Target, acylphosphatase: MRPSAFPSWSPPARSRTPSLASPERRRLKAEIFGDVQGVGFRYFAQSHARRLGLEGYVRNRYDGAVEVEAEGSADALEGFLDLLRQGPRAARIQDVAVAWLPARGDLGPFGVRG

Starting design, a 74-residue minibinder: MRRRRRRRRRRSARRYFRIRMRDADGYDVYFEIYRNDDKGSKEGGSTARFFRRMLRFFRRELRRYRKRRKKRRR

The predicted pose of the binder on its target:
Amino acid sequence: MRPSAFPSWSPPARSRTPSLASPERRRLKAEIFGDVQGVGFRYFAQSHARRLGLEGYVRNRYDGAVEVEAEGSADALEGFLDLLRQGPRAARIQDVAVAWLPARGDLGPFGVRG
Amino acid sequence: MRRRRRRRRRRSARRYFRIRMRDADGYDVYFEIYRNDDKGSKEGGSTARFFRRMLRFFRRELRRYRKRRKKRRR
């Protein structure tokens, strides 16, 4: 008899955040300039960030840039930055400004804002 | 397959600038700029706009960082 276990698979995570005090956890802030809005950039970013297990967001700014903020392992963030520097096929990236920061744990599941 | 070590030829914005800062508490903060430097036919105006945007970004993020440090000193 399943010791009532299976239904509890879903809820157990509610009282915890990933509490790995790993020094590799970092925060990335990026602003991407160019012809980058209206070309599927936000979907591209969300899809890759979720696949990489990153928390954060992407949004369009009214100055025409795309803004991204993400947290996760350093390796995942480096891979994510490589993808952001390339962008989806229709994008024409001119510049990317990047800050690497200490993690803060306040971003939540990656989503589009906007 | 790993990382297209063999076929990488797709053009990406390449690293133009990197600066690293380390505070007294050992935190590493660093900034990078990547750019597609396509034909320098644009005059200094577009270059000036680029630097202004980068400085604004840098100043904002540095201010956020300093605010965290002040909080820790209480």

The site centres on the target strand running from Ile93 to Leu101. It is flanked by a neighbouring strand bearing Lys29, Glu31 and Phe33, and by a helix bearing Leu81 and Arg85. The binder pairs its second strand with the central one and lays a helix across the adjoining sheet. All structures and binding effects are computed estimates that experiments would have to confirm. Each round mutates the template, the best binder so far, which is initially the starting design.

Where Glu32→Ile is made, the binder's predicted affinity slips. Both residues pair through the backbone with target Val98, but only glutamate hydrogen-bonds to and lies against target Trp100. Isoleucine has no polar side-chain group, which probably accounts for the decline.

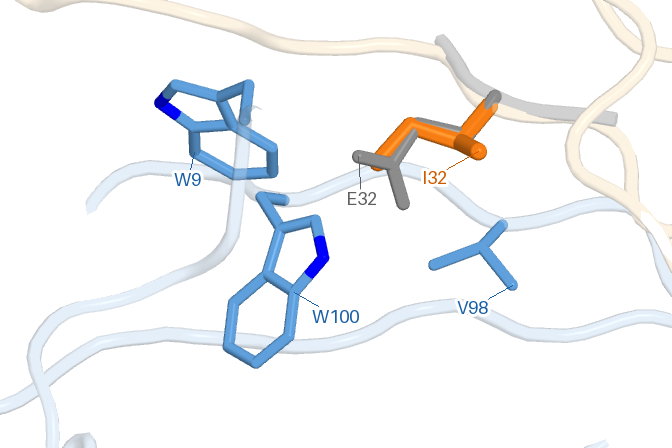
Glu32→Ile near target Val98 and Trp100, with the old binder overlaid on the new pose (old side chain gray, new orange, target blue). Throughout, dashed lines are the polar contacts of just the one model drawn; the text counts only contacts that most of the models share.

The Ser12→Asp variant is predicted to keep the strength of the template. Serine, in a binder loop, rests against target Arg85. Aspartate only grazes that residue and forms no salt bridge despite its opposite charge. The mutation is not retained.

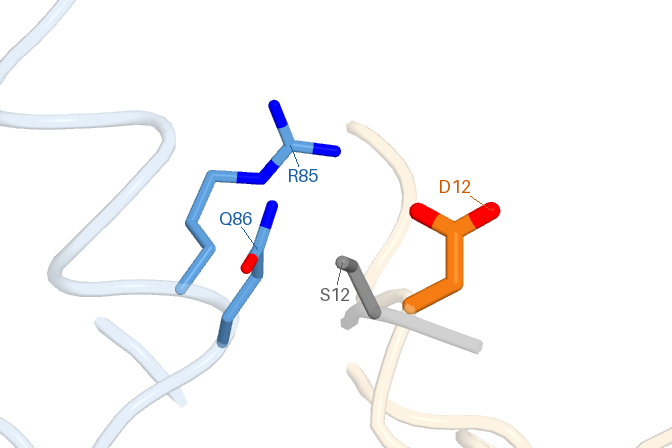
Ser12→Asp beside target Arg85 and Gln86.

For Phe57→Tyr, the prediction is reduced binding. From the binder helix, phenylalanine covers target Lys29, Glu31, Ala97, Val98 and Ala99. Tyrosine hydrogen-bonds to Lys29 but gives up the rest of this patch, and binder Arg60 loses its salt bridge to target Glu31. The new bond appears a poor exchange for broad packing.

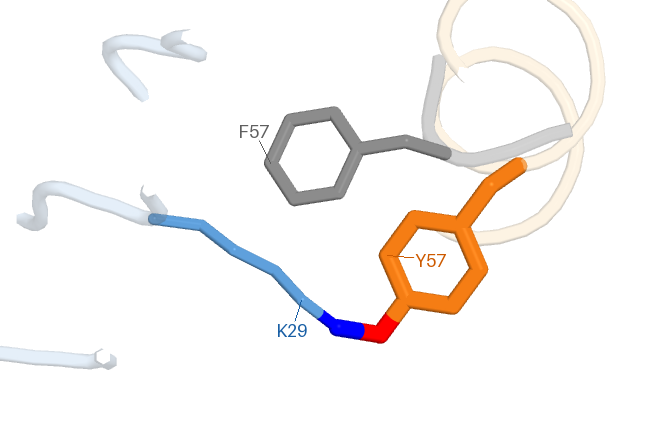
Phe57→Tyr near target Lys29, with the old binder overlaid.

Where Phe57→Lys and Arg60→Tyr are combined, modelled affinity falls. Lysine abandons the patch and puts a positive charge near target Arg61, while tyrosine forfeits the Glu31 salt bridge and finds no stable partner. The binder shifts, and either mutation could be responsible.

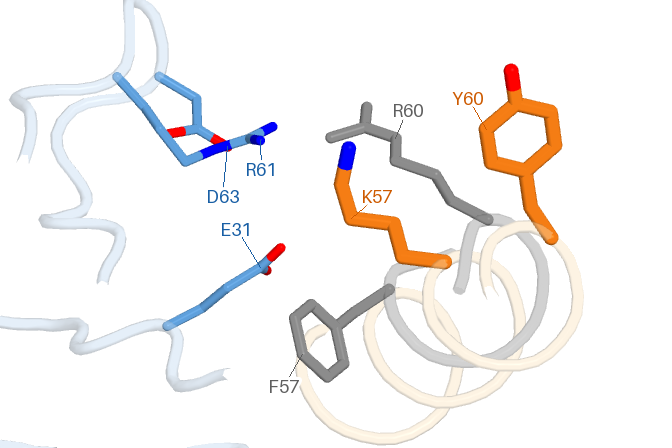
Phe57→Lys and Arg60→Tyr near target Glu31 and Arg61, with the old binder overlaid.

The Asn36→Leu variant is expected to bind about as strongly as the template. In the loop following the paired strand, asparagine hydrogen-bonds to the backbone of target Ile93. Leucine trades this for packing against target Gln94 and preserves the backbone pairing with it, in a shifted pose. The exchange seems even, and the template is unchanged.

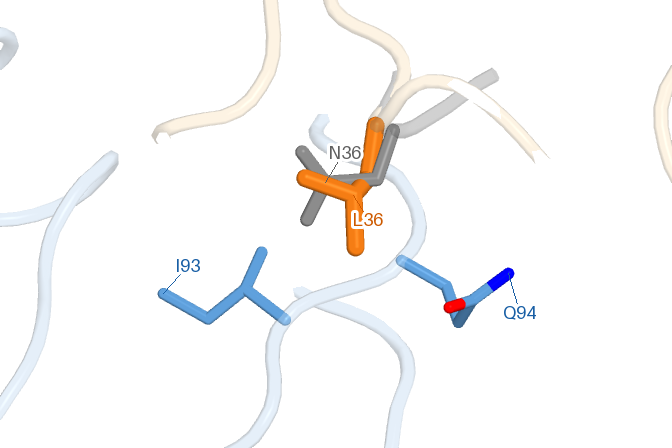
Asn36→Leu near target Ile93 and Gln94, with the old binder overlaid.

With Glu61→Lys, the prediction is weaker binding. This helix glutamate forms a salt bridge with target Lys29 and contacts target Ala99. Lysine does neither and merely brushes target Pro102. The pose moves, and binder Met54 leaves target Phe33 and Ala97. Reversing the charge probably removes an anchor for the helix.

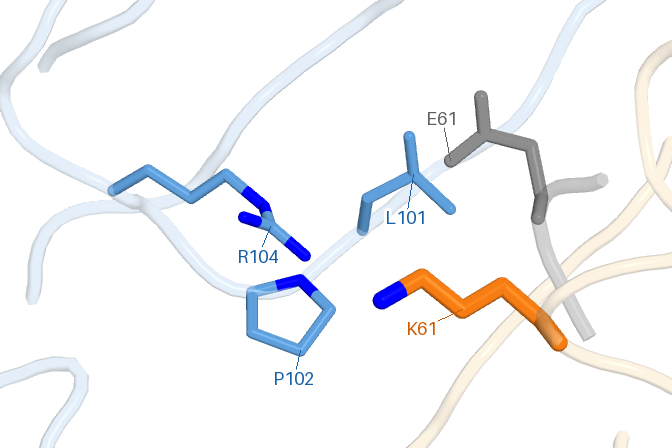
Glu61→Lys near target Leu101, Pro102 and Arg104, with the old binder overlaid.

Where Phe57→Ser is made, computed affinity drops. Serine hydrogen-bonds to target Glu31 but is too small to cover the surface beneath the ring, and the binder repositions. As with tyrosine, a polar bond does not seem to make up for lost packing.

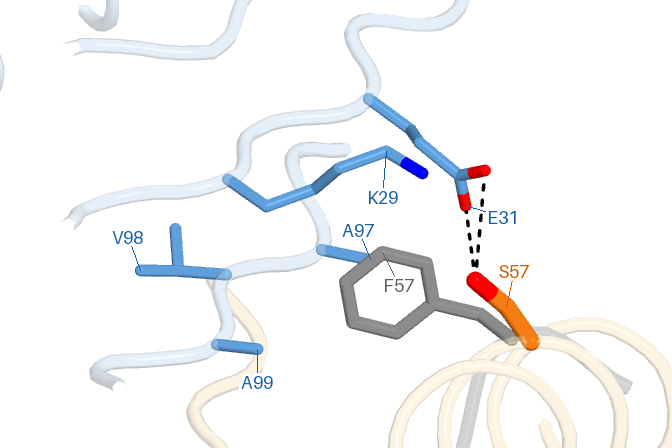
Phe57→Ser with target Lys29, Glu31, Ala97, Val98 and Ala99.

The variant carrying Glu32→Tyr and Asn36→Trp is predicted to lose a great deal of strength against the template. Tyrosine still lies against target Trp100 but lacks the hydrogen bond. Tryptophan gives up the bond to target Ile93 and spreads over Arg85, Ile93, Gln94 and Val96. The pose shifts, separating binder Tyr34 from target Leu81 and breaking the backbone bond from binder Ala13 to target Arg85. The added bulk may disturb the fit, although the two effects cannot be separated.

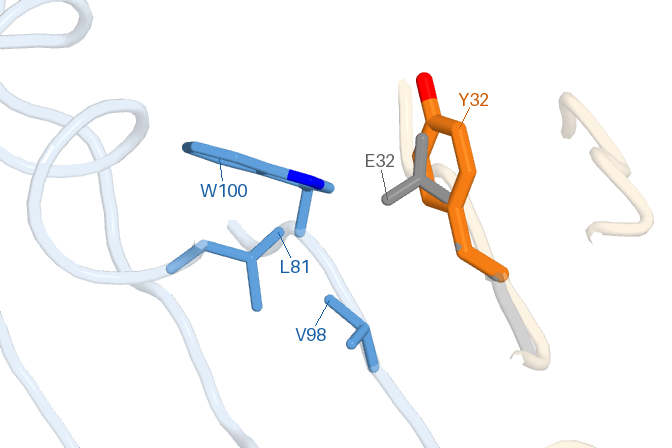
Glu32→Tyr with target Leu81, Val98 and Trp100.

For Ala13→Met, predicted binding is essentially unchanged. This loop position keeps its backbone hydrogen bond to target Arg85, and methionine also reaches along the target from Ile93 to Val96. The contacts do not explain why the extra packing brings no gain. Alanine stays in the template.

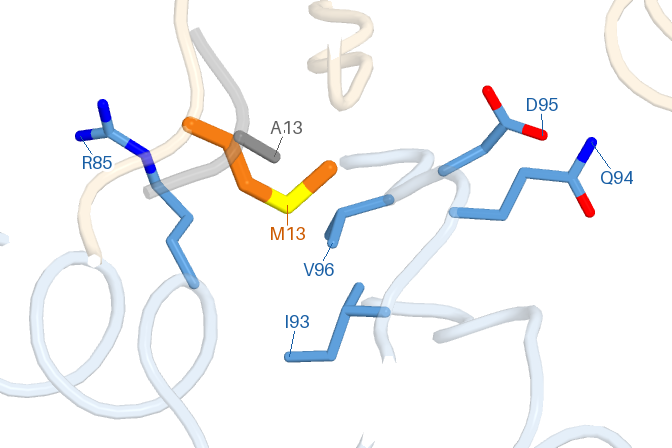
Ala13→Met with target Arg85 and Ile93 through Val96.

Where Phe57→Val is introduced, predicted affinity declines. Of the original patch, valine reaches only target Glu31, and binder Met54 loses contact with target Phe33. Hydrophobicity alone therefore seems insufficient. The substitutions at this position together point to a need for a large, flat, nonpolar side chain.

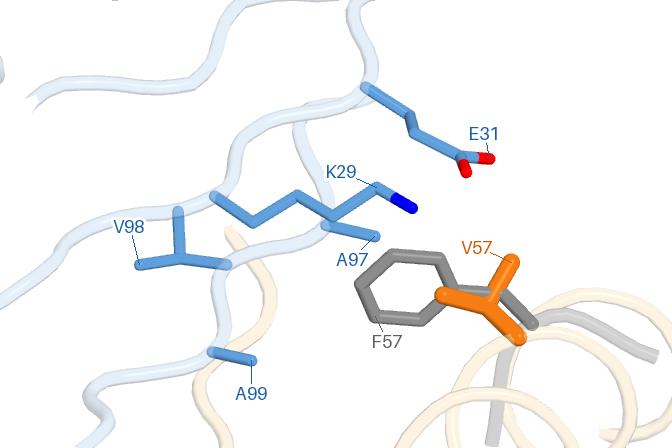
Phe57→Val with target Lys29, Glu31, Ala97, Val98 and Ala99.

The Glu32→Arg variant is predicted to bind far more weakly than the template. It cannot be placed reliably on the target, so its contacts are unknown. Arginine cannot accept the hydrogen bond from target Trp100 as glutamate can, and it adds positive charge to an already arginine-rich binder. Both may contribute.

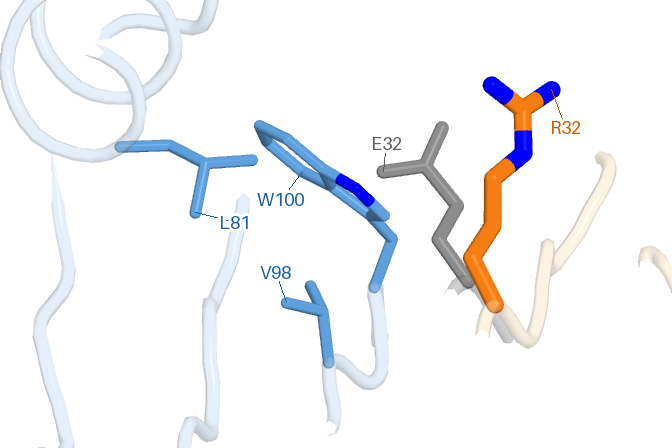
Glu32→Arg near target Leu81, Val98 and Trp100, with the variant overlaid on the earlier pose.

For Asn36→Met together with Arg68→Ala, the prediction is enhanced binding. Methionine replaces the hydrogen bond to target Ile93 with packing against Ile93 and Gln94, and the backbone pairing persists. On the helix, alanine still contacts target Arg104 without bringing a like charge to it. Better packing and less repulsion are both plausible causes, and this round cannot distinguish them. The double mutant becomes the template.

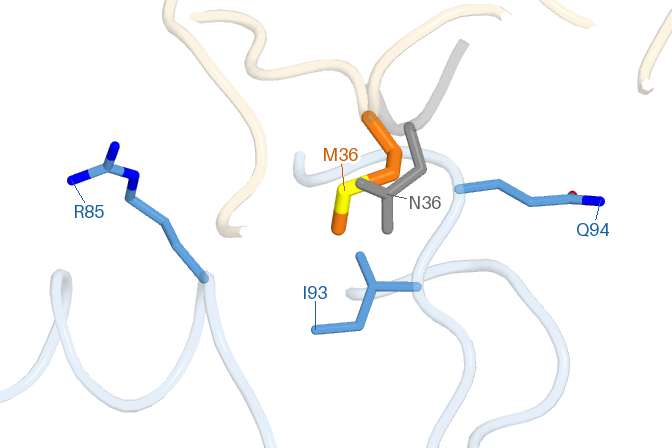
Asn36→Met with target Arg85, Ile93 and Gln94.

Where Arg35→Gln is made, modelled affinity climbs. Arginine, on the paired strand, forms a salt bridge with target Asp95, whereas glutamine scarcely meets Gln94 or Asp95. The binder resettles: its Tyr34 gains contact with target Val96, and its Arg11 takes over from Ala13 in backbone bonding to target Arg85. Binder Arg49 and Arg53 pair with Asp95 in this pose, so Arg35 may have been redundant, although the contacts give no clear explanation. Gln35 joins the template.

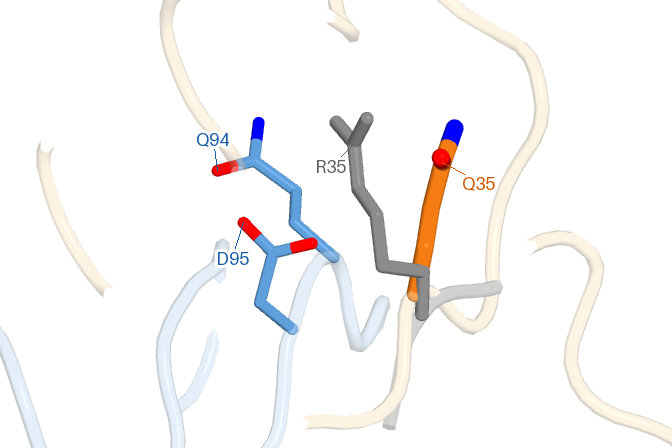
Arg35→Gln beside target Gln94 and Asp95.

The Tyr34→Arg variant is expected to match the strength of the template. Arginine keeps the backbone pairing with target Val96 but loses the ring's packing on Leu81, Arg85, Val96 and Val98, and it sits near the like charge of Arg85. In the shifted pose, binder Glu32 exchanges its hydrogen bond to target Trp100 for a salt bridge with Arg85, which may compensate. The template keeps tyrosine.

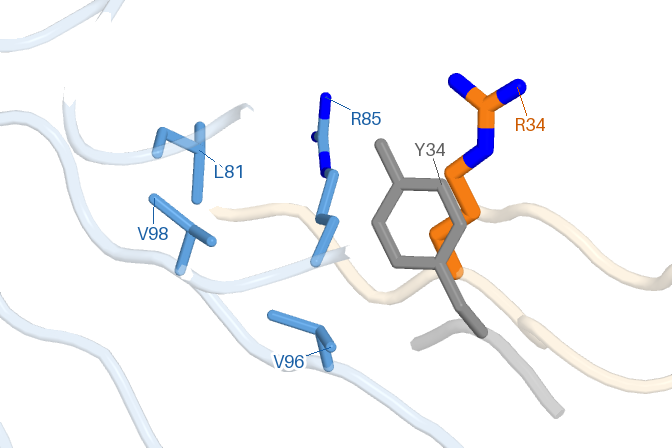
Tyr34→Arg with target Leu81, Arg85, Val96 and Val98.

With Arg10→Tyr and Arg11→Ile, predicted binding stays about level. Tyrosine loses a salt bridge to target Asp82 but also removes a positive charge near target Arg85. Isoleucine retains the backbone bond to Arg85 and adds contact with target Gln86 as the pose shifts. Gains and losses in this loop may cancel, and neither mutation is carried forward.

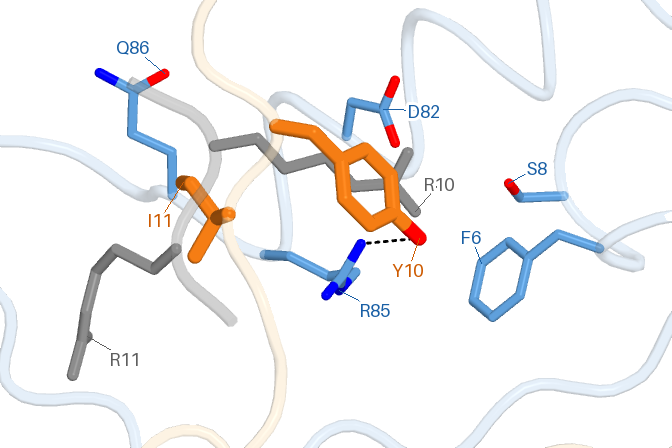
Arg10→Tyr and Arg11→Ile near target Asp82, Arg85 and Gln86.

Where Met36→Asn is made, computed affinity falls sharply. Asparagine recovers its hydrogen bond to target Ile93, but methionine's packing on Arg85 and Ile93 disappears. The binder moves, its Asp37 and Arg49 leave target Gln94, and its Arg11 loses the bond to target Arg85. This single reversion shows that methionine matters in the current template. Since leucine gave no gain earlier, the benefit may depend on a long, flexible side chain or on the accompanying mutations.

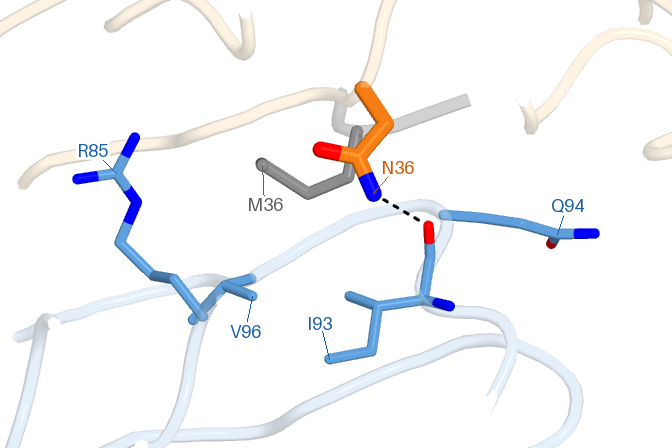
Met36→Asn with target Arg85, Ile93, Gln94 and Val96.

The variant carrying Glu32→Ile and Arg53→Met is predicted to be much weaker than the template. Isoleucine again loses the interactions with target Trp100. On the helix, methionine preserves packing on target Phe33 and Asp95 but lacks arginine's hydrogen bond to Gln94 and salt bridge to Asp95. The pose also changes. Glu32→Ile was unfavorable alone on an earlier template, so the share due to Arg53→Met is uncertain.

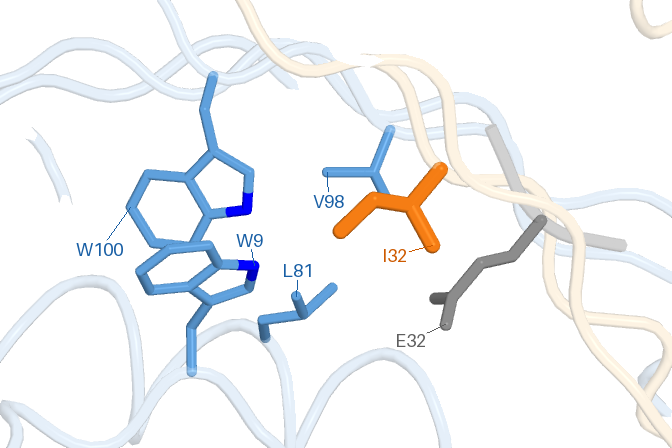
Glu32→Ile with target Leu81, Val98 and Trp100.

The best design overall carries Arg35→Gln, Asn36→Met and Arg68→Ala. It is predicted to bind far better than the starting design, and its interface is modelled with confidence.

Final design: MRRRRRRRRRRSARRYFRIRMRDADGYDVYFEIYQMDDKGSKEGGSTARFFRRMLRFFRRELRRYRKARKKRRR

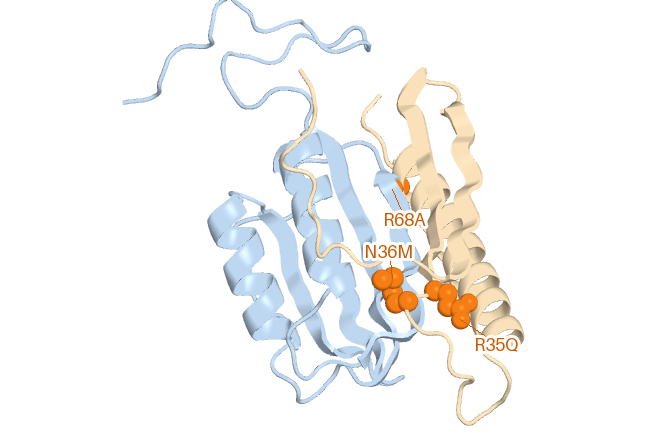
The final complex, with the target pale blue, the binder pale orange and the side chains changed from the start shown as orange spheres.

The predictions favor a binder that pairs its backbone with target Gln94, Val96, Val98 and Trp100 and supports that pairing with a few well-matched side chains. Binder position 32 is best served by glutamate beside target Trp100, and position 36 by methionine against target Arg85 and Ile93. On the helix, position 57 favors phenylalanine over the patch around target Ala97 and Ala99, and position 61 favors an acid facing target Lys29. Glutamine is preferred to arginine at position 35. Arg53, Arg60 and Ala68 are reasonable binder residues to keep, although none was tested alone. Positions 10 to 13 and 34 tolerate the changes tried without benefiting from them.

The changes to avoid are charge reversal at binder positions 32 and 61, isoleucine at 32, smaller or more polar residues at 57, and large aromatics at 32 and 36 together. Additional contacts do not by themselves raise predicted affinity for this target.